# An antibody Fv against the IprA winged helix-turn-helix domain-containing protein of Gammaproteobacteria

Target sequence: MTSLLAYHTSYMVYRDDLVLQQRTYSVIRNQLLEMMLLSEETRQRVSILEYIQDRTLLSRSSILNVLSALKKGGYIAFARGGYLQNIVSLPEKF

Starting Fv, numbered sequentially along each chain: VH: QVQLLQSGAELVRPGASVTLSCKASGYTSDIYTYHWVKQTPVRGLDWIGAFYELLEEEASNQKVKGRAILTADKSSSTAYMELRSLTSEDSAVYYCTRYDIRRHAAVWGTGTTVTVSS VL: DVLMTQTPLSLPVSLGGQASISCRSSQSLLDGNGNNMLEWYLQKPGQSPKLLIYKASNRASGVPDRFSGSGSGTDFTLKISRVETEDLGVYYCFQNMHLPYTFGGGTKLEIK

In silico complex, binder last:
């Protein structure tokens, strides 16, 4: 009884975190796609963190978490100084 | 487990520059954010700036913008703050702290005392 | 800059007693995800600060459950039950939602 209840509680917390993470990812994914529509000159002058934070009101920590996972997975590349260089692909779900 | 070892005390003259270092012990492939924090008895803790390793981008408090350069070297696990054009108002203890953006964990360095004196 | 106002400045308590520290921000610390980007730190005498609470209410690893954070938006509270000698020092709230990030002025917890 106790271990089954503890497992259920853990699963509910884990599931809620995944839903919130998917919402955050979807918002950031849309912003990344919008940034790739900007001219190369404009993209080189716009910080990814500032661009996304200004438009989503997400904390820098939340944005960096998602961007780090995308870079680790090989989906995106950054230029030095915080500029979006390239999108290889963006999964629809994270 | 992880320790942030900061460079030793600095005694400098007004107008000079100082570069403080902050070295993390141990190997890691993870990506971090380094923050620098100033402490004085009167004002307590003041955030100076951050270096975001993932993007190689910095942000700094407007009070020190133009005078502070924040960097990090991933290969040596060392963060740096150069502070230029020092005045007596810059005399303080300066901490570095390394923030794990995925685990919400912060490790603080031992602090470096900077004394600006004519 | 976001002003962080802590009260009280000094808080004498008895060992085993309870302490409550307030932190108010001049702007909302809620991000677009509904997270309150507020942290609590403890600096013990002669030591570097240590993270206690992140996102207003989550305890950092290794922090005892007698520390609890609450609040939302602009109004936050840290509560410490069963105060021990190892809890003494200066407590700071810190916001990391709006640049420049800012600390509160601190609250010194001391024995009566």
């Amino acid at each position: 009884m106790t271990s089954l209840l503890a497992y259920h509680t853990s699963y509910m917390v884990y599931r809620d975190d995944l839903v919130l993470q998917q919402r955050t990812y979807s918002v950031i994914r849309n912003q990344l796609l919008e940034m790739m529509l900007l001219s190369e000159e404009t993209r080189q002058r716009v910080s990814i963190l500032e661009y996304i934070q200004d438009r989503t009101l997400l904390s820098r920590s939340s944005i960096l978490n998602v961007l780090s996972a995308l870079k680790k997975g090989g989906y995106i590349a950054f230029a030095r100084g915080g500029y979006l260089q390239n999108i290889v692909s963006l999964p629809e779900k994270f | 487990q992880v320790q942030l070892l900061q460079s030793g005390a600095e005694l400098v003259r007004p107008g000079a520059s100082v570069t403080l270092s902050c070295k993390a012990s141990g190997y890691t492939s993870d990506i971090y954010t380094y923050h620098w924090v100033k402490q004085t008895p009167v004002r307590g803790l003041d955030w100076i700036g951050a270096f975001y390793e993932l993007l190689e981008e910095e942000a700094s408090n407007q009070k020190v913008k133009g005078r502070a350069i924040l960097t990090a070297d991933k290969s040596s696990s060392t963060a740096y703050m150069e502070l230029r054009s020092l005045t007596s108002e810059d005399s303080a203890v300066y901490y570095c702290t390394r923030y794990d953006i995925r685990r919400h964990a912060a490790v603080w360095g031992t602090g470096t005392t900077v004394t600006v004196s004519s | 800059d976001v002003l962080m106002t802590q009260t009280p400045l000094s808080l004498p308590v008895s060992l085993g007693g309870q302490a409550s520290i307030s932190c108010r921000s001049s702007q909302s610390l809620l991000d677009g995800n509904g997270n309150n980007m507020l942290e609590w730190y403890l600096q013990k005498p002669g030591q570097s600060p240590k993270l206690l609470i992140y996102k207003a209410s989550n305890r950092a690893s290794g922090v005892p459950d007698r520390f609890s954070g609450s609040g939302s938006g602009t109004d936050f509270t840290l509560k410490i039950s069963r105060v021990e000698t190892e809890d003494l020092g200066v407590y700071y709230c810190f916001q990391n939602m709006h640049l420049p990030y800012t600390f509160g002025g601190g609250t010194k917890l001391e024995i009566k």

All structures and binding effects described here are computational predictions, not measurements.

## CDR-H3 and CDR-L3

The first variant combines heavy R102P with light L99F and is predicted to bind worse than its parent, the starting Fv. Heavy R102 hydrogen-bonds to target N65, whereas proline has no donor and only grazes it. Light 99 rests against target R60 as either leucine or phenylalanine. The lost bond is a plausible cost, though the two changes cannot be separated.

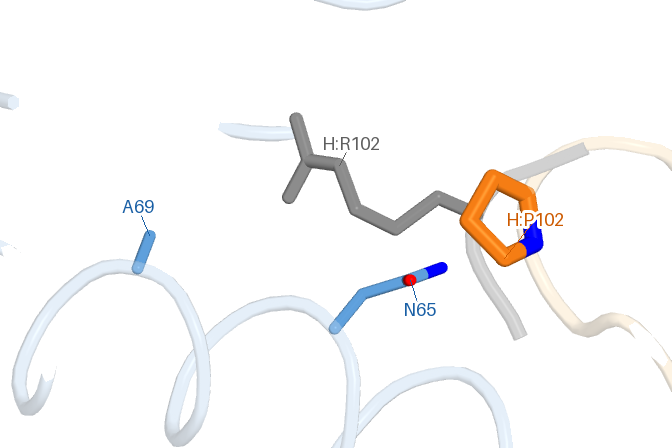
Heavy R102P beside target N65 and A69, with the old side chain in gray, the new one in orange and target residues in blue. Here and below, any dashes link polar atoms that lie close in one sampled model; the discussion ignores those that don't recur across predictions.

Pairing heavy I101M with light Y101L is also predicted to diminish binding. Methionine lies against target L64 as isoleucine does, while light 101 gives up a faint contact with target R60. These small differences do not clearly explain the result.

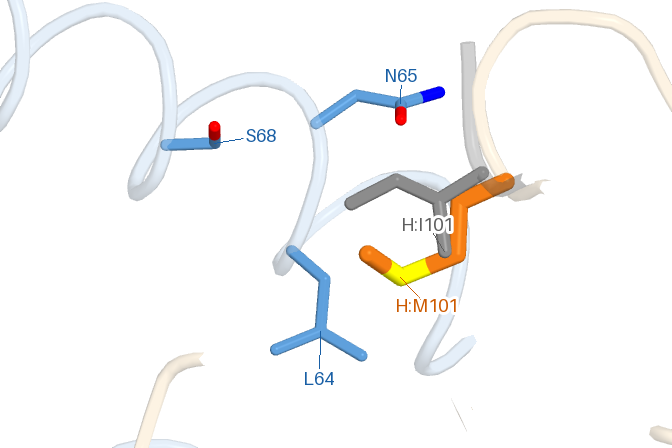
Heavy I101M with target L64, N65 and S68.

## CDR-L1 and the heavy-chain loops

Light D31S alone is expected to make a far weaker binder. The parent's aspartate sits against target L58, and with serine the Fv can no longer be placed reliably on the target. Serine is shorter and uncharged, which suggests that the carboxylate's reach or charge matters here.

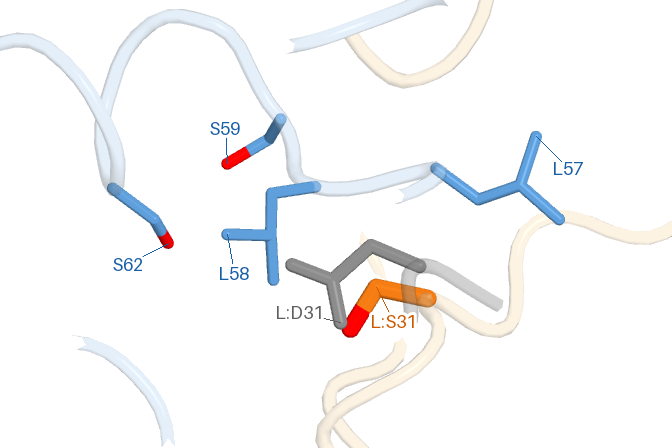
Light D31S, overlaid on the parent's pose, with target L57, L58, S59 and S62.

Together, heavy I31L and light N33A are predicted to boost binding, and this variant becomes the parent. Heavy 31, previously without a lasting contact, now brushes target K71. Light 33 trades a hydrogen bond to target T24 for simple packing against it. CDR-H2 also shifts: heavy E57 gains a hydrogen bond to the backbone of target I48, while heavy L55 loses its backbone bond to target G82. Neither change can be credited alone.

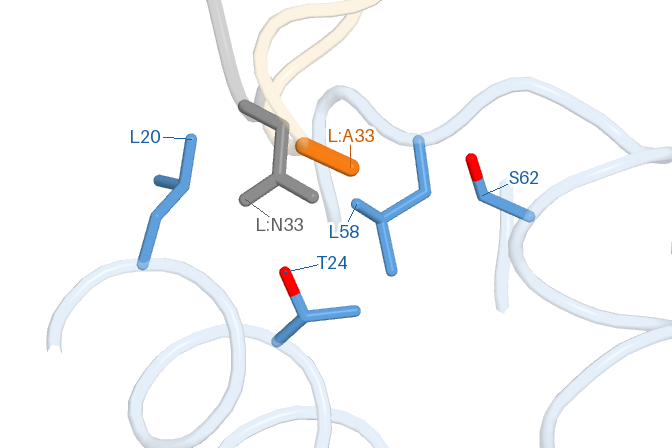
Light N33A with target L20, T24, L58 and S62.

On this new parent, light G32D is predicted to bind worse. Aspartate keeps glycine's backbone hydrogen bond to target L57, packs against that leucine and adds a backbone-mediated bond to target R23. One possible reading is that the cost of holding a charge beside a nonpolar side chain outweighs the extra contacts.

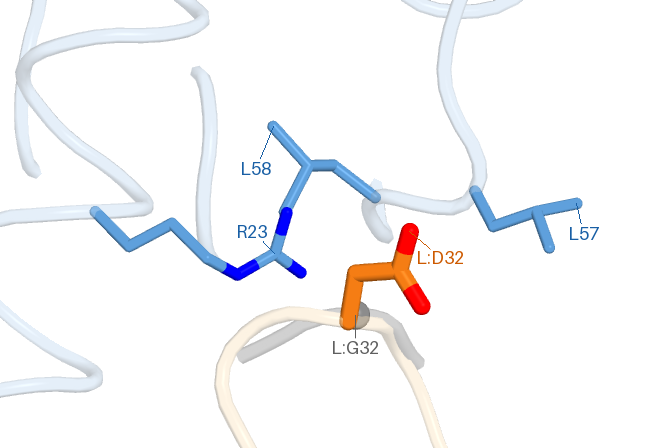
Light G32D with target R23, L57 and L58.

Heavy Y99S leaves predicted binding about the same and is not carried forward. The tyrosine only skims target S61, and serine makes no lasting contact, so this CDR-H3 ring appears to contribute little.

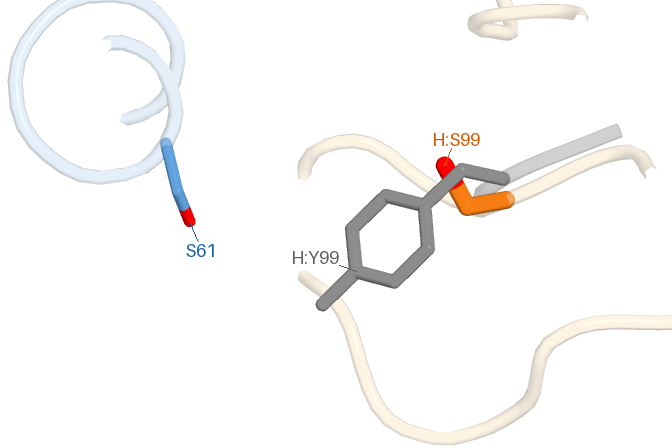
Heavy Y99S with target S61.

The variant with heavy Y52F and heavy L54T is predicted to bind far worse. In the parent, heavy Y52 lies against target L49 and L64, and heavy L54 against target L67, S68, K71 and F78. The variant has no dependable placement. Putting a short, polar threonine on this largely nonpolar surface is a plausible cause, but the loss of the tyrosine hydroxyl may also matter.

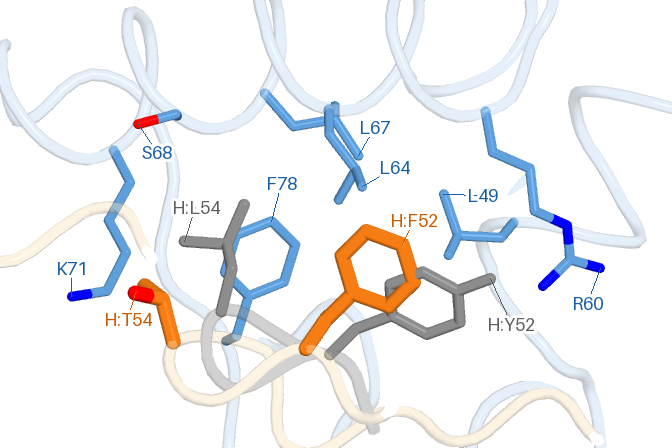
Heavy Y52F and L54T, overlaid on the parent's pose, with target L49, R60, L64, L67 and F78.

Heavy Y52E with the reversion light A33N is expected to bind about as well as the parent, which stays in place. Glutamate gives up the ring's contact with target L49, still touches target L64 and forms a salt bridge with target R60. Light N33 recovers its hydrogen bond to target T24. At least in this combination, heavy 52 need not be aromatic, perhaps because the ion pair offsets the lost packing.

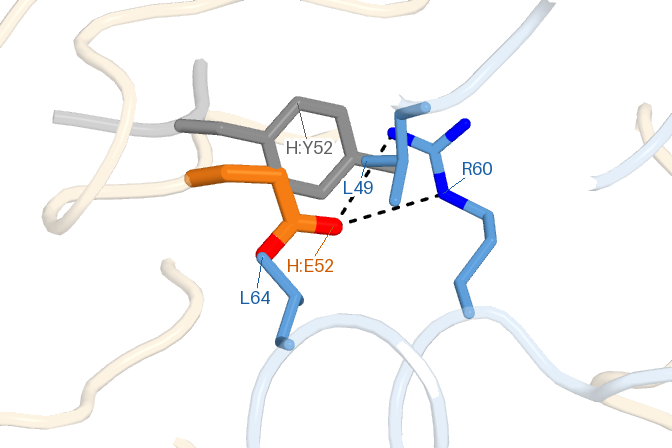
Heavy Y52E with target L49, R60 and L64.

## The target surface around L57 and R60

Light G32L is predicted to bind better and becomes the parent. The backbone hydrogen bond to target L57 survives, and the new side chain settles against target R23, V27, L57 and L58. Leucine probably covers a mostly hydrophobic patch that glycine leaves open, which also fits the poorer result with the similarly sized but charged aspartate.

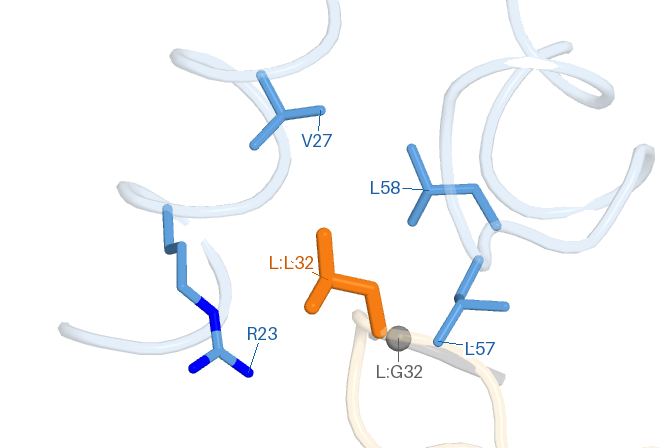
Light G32L with target R23, V27, L57 and L58.

Heavy T33D is predicted to diminish binding sharply. Threonine makes only a glancing contact with target L64, while aspartate forms a salt bridge with target R60. Meanwhile heavy Y52 loses target L64, and heavy L55 loses its backbone bond to target G81 and its packing against target G82. The ion pair may not repay the cost of desolvating a charge and unsettling CDR-H2.

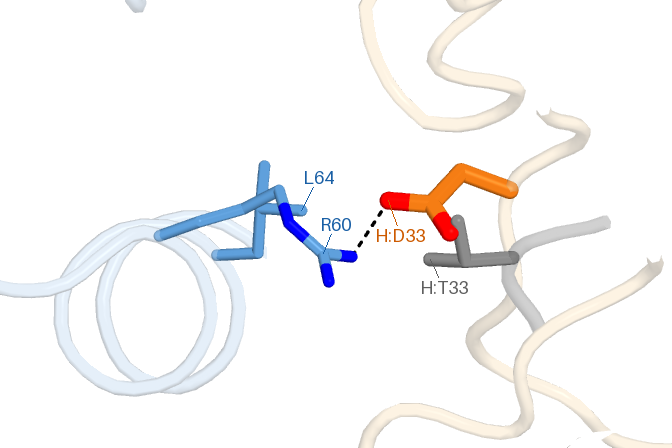
Heavy T33D with target R60 and L64.

With light L32Y, predicted binding is essentially unchanged, so leucine stays. Tyrosine covers the same target residues, keeps the backbone bond to target L57 and adds hydrogen bonding to target R23. The patch seems to reward nonpolar coverage, whether aliphatic or aromatic, with no evident gain from the added polar contacts.

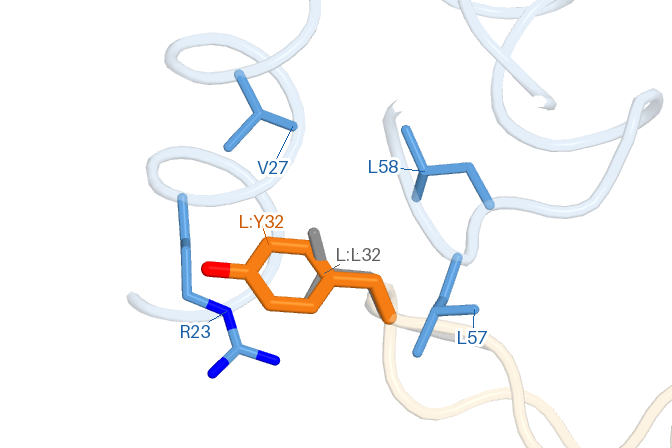
Light L32Y with target R23, V27, L57 and L58.

## The target's S59 loop and F78 patch

Combining light D31Y and light N35W is expected to give a much weaker binder. In the current parent, light D31 packs against target L58 and S59 and hydrogen-bonds to the backbone of target S59 and the side chains of target S59 and S62. Light N35 only just reaches target S62. The variant finds no well-defined binding position, possibly because the large rings crowd this polar site and cannot replace the carboxylate's bonds.

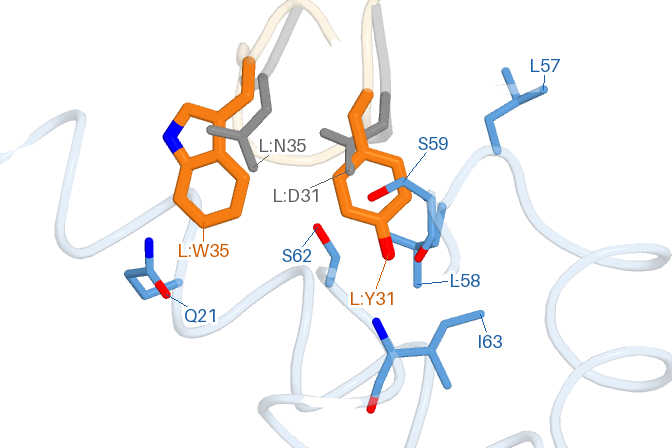
Light D31Y and N35W, overlaid on the parent's pose, with target Q21, L58, S59, S62 and I63.

Heavy L55P with light D31N is likewise predicted to bind far worse. Heavy L55 normally nestles against target L49, L64, F78 and G82, pairing its backbone with target G81 and G82. Proline lacks a backbone NH and constrains the loop, while asparagine removes the charge facing target S59 and S62. Either could be responsible, and the modelled complex is too uncertain to show new contacts.

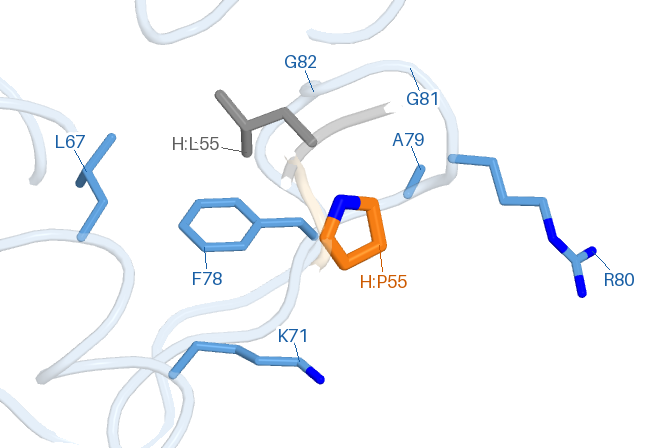
Heavy L55P with target L67, K71, F78, G81 and G82.

On its own, heavy L55Y is predicted to diminish binding greatly. The Fv loses its well-defined placement, so the tyrosine's contacts are unknown. The space that leucine occupies among target L49, L64 and F78 may be too tight for a longer, rigid ring with a polar tip.

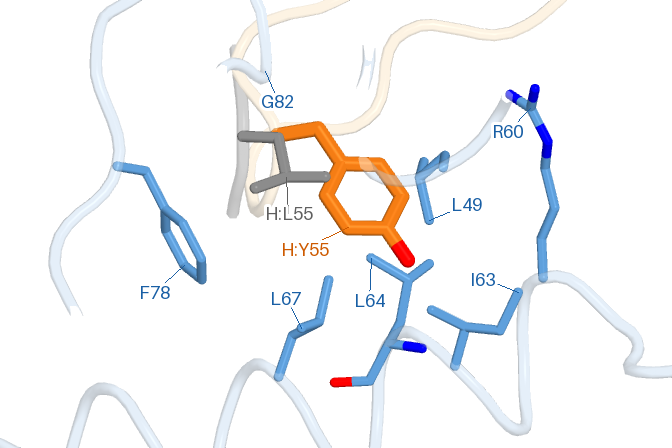
Heavy L55Y, overlaid on the parent's pose, with target L49, L64, L67, F78 and G82.

The variant carrying light D31H and light M37W is predicted to bind much worse. Both original side chains touch target S59, the aspartate also hydrogen-bonding to it and to target S62, and it is unclear where the changed Fv sits. Histidine is probably a poor stand-in for the carboxylate, and tryptophan may be too bulky for methionine's place, but their effects cannot be told apart.

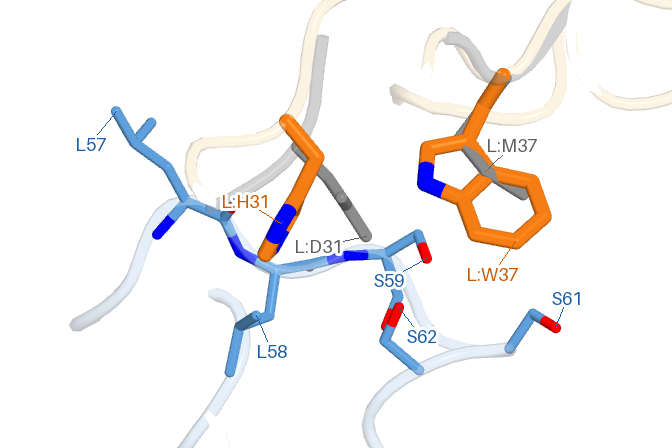
Light D31H and M37W, overlaid on the parent's pose, with target L58, S59, S61 and S62.

Heavy L54W is expected to be a far weaker binder too. The parent's leucine fits against target L64, L67, S68 and F78, while tryptophan yields no trustworthy arrangement. Together with the threonine-containing variant, this suggests that the site favors leucine's size and shape as well as its hydrophobicity.

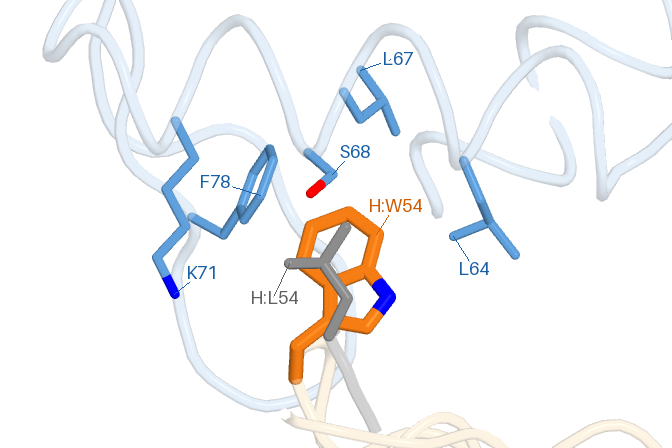
Heavy L54W, overlaid on the parent's pose, with target L64, L67, S68, K71 and F78.

Light D31E with light N96D is predicted to boost binding, and both changes are kept. Glutamate reproduces aspartate's packing against target L58 and S59 and its hydrogen bonds to target S59 and S62. Light 96 grazes target S59 as asparagine, and both S59 and S61 as aspartate. Such similar contacts do not explain the gain or show which change supplies it. Still, glutamate is the only replacement tried at light 31 that keeps the carboxylate, and the only one not accompanied by a large predicted loss.

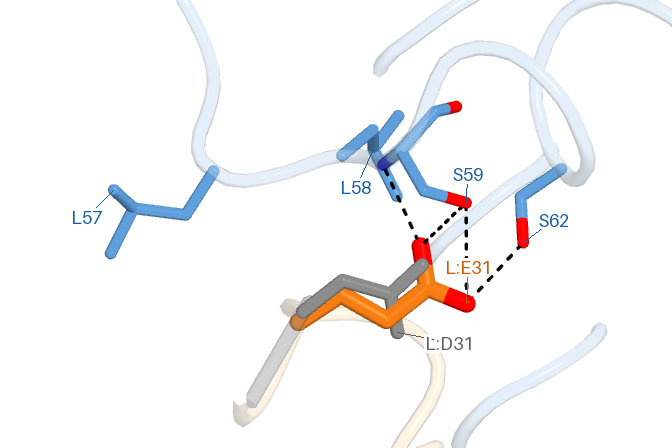
Light D31E with target L57, L58, S59 and S62.

## The whole interface

This last variant is the best overall and is predicted to bind far better than the starting Fv. It carries heavy I31L and light D31E, G32L, N33A and N96D.

Final Fv: VH: QVQLLQSGAELVRPGASVTLSCKASGYTSDLYTYHWVKQTPVRGLDWIGAFYELLEEEASNQKVKGRAILTADKSSSTAYMELRSLTSEDSAVYYCTRYDIRRHAAVWGTGTTVTVSS VL: DVLMTQTPLSLPVSLGGQASISCRSSQSLLELAGNNMLEWYLQKPGQSPKLLIYKASNRASGVPDRFSGSGSGTDFTLKISRVETEDLGVYYCFQDMHLPYTFGGGTKLEIK

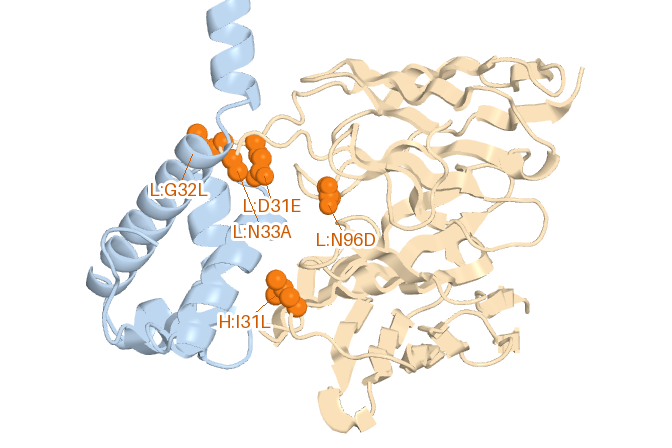
The whole final complex, with the target in pale blue, the Fv in pale orange and side chains that differ from the start as orange spheres.

On the heavy chain, the predictions favor leucines at 54 and 55 against the hydrophobic surface of target L49, L64, L67 and F78, with a backbone able to pair with target G81 and G82. Heavy 52 appears to tolerate tyrosine or glutamate, and heavy L31 lies along target L64, N65 and S68. Salt bridges from heavy D30 to target K72 and from heavy E56 to target R80 flank this region, though no variant tests them.

On the light chain, they favor an acidic residue at 31 to accept hydrogen bonds from target S59 and S62, and a sizeable, largely nonpolar side chain at 32 to cover target V27, L57 and L58.

They disfavor large aromatics at heavy 54 or 55, loss of the carboxylate at light 31, and aspartate at light 32 or heavy 33, even where it brings a new hydrogen bond or salt bridge.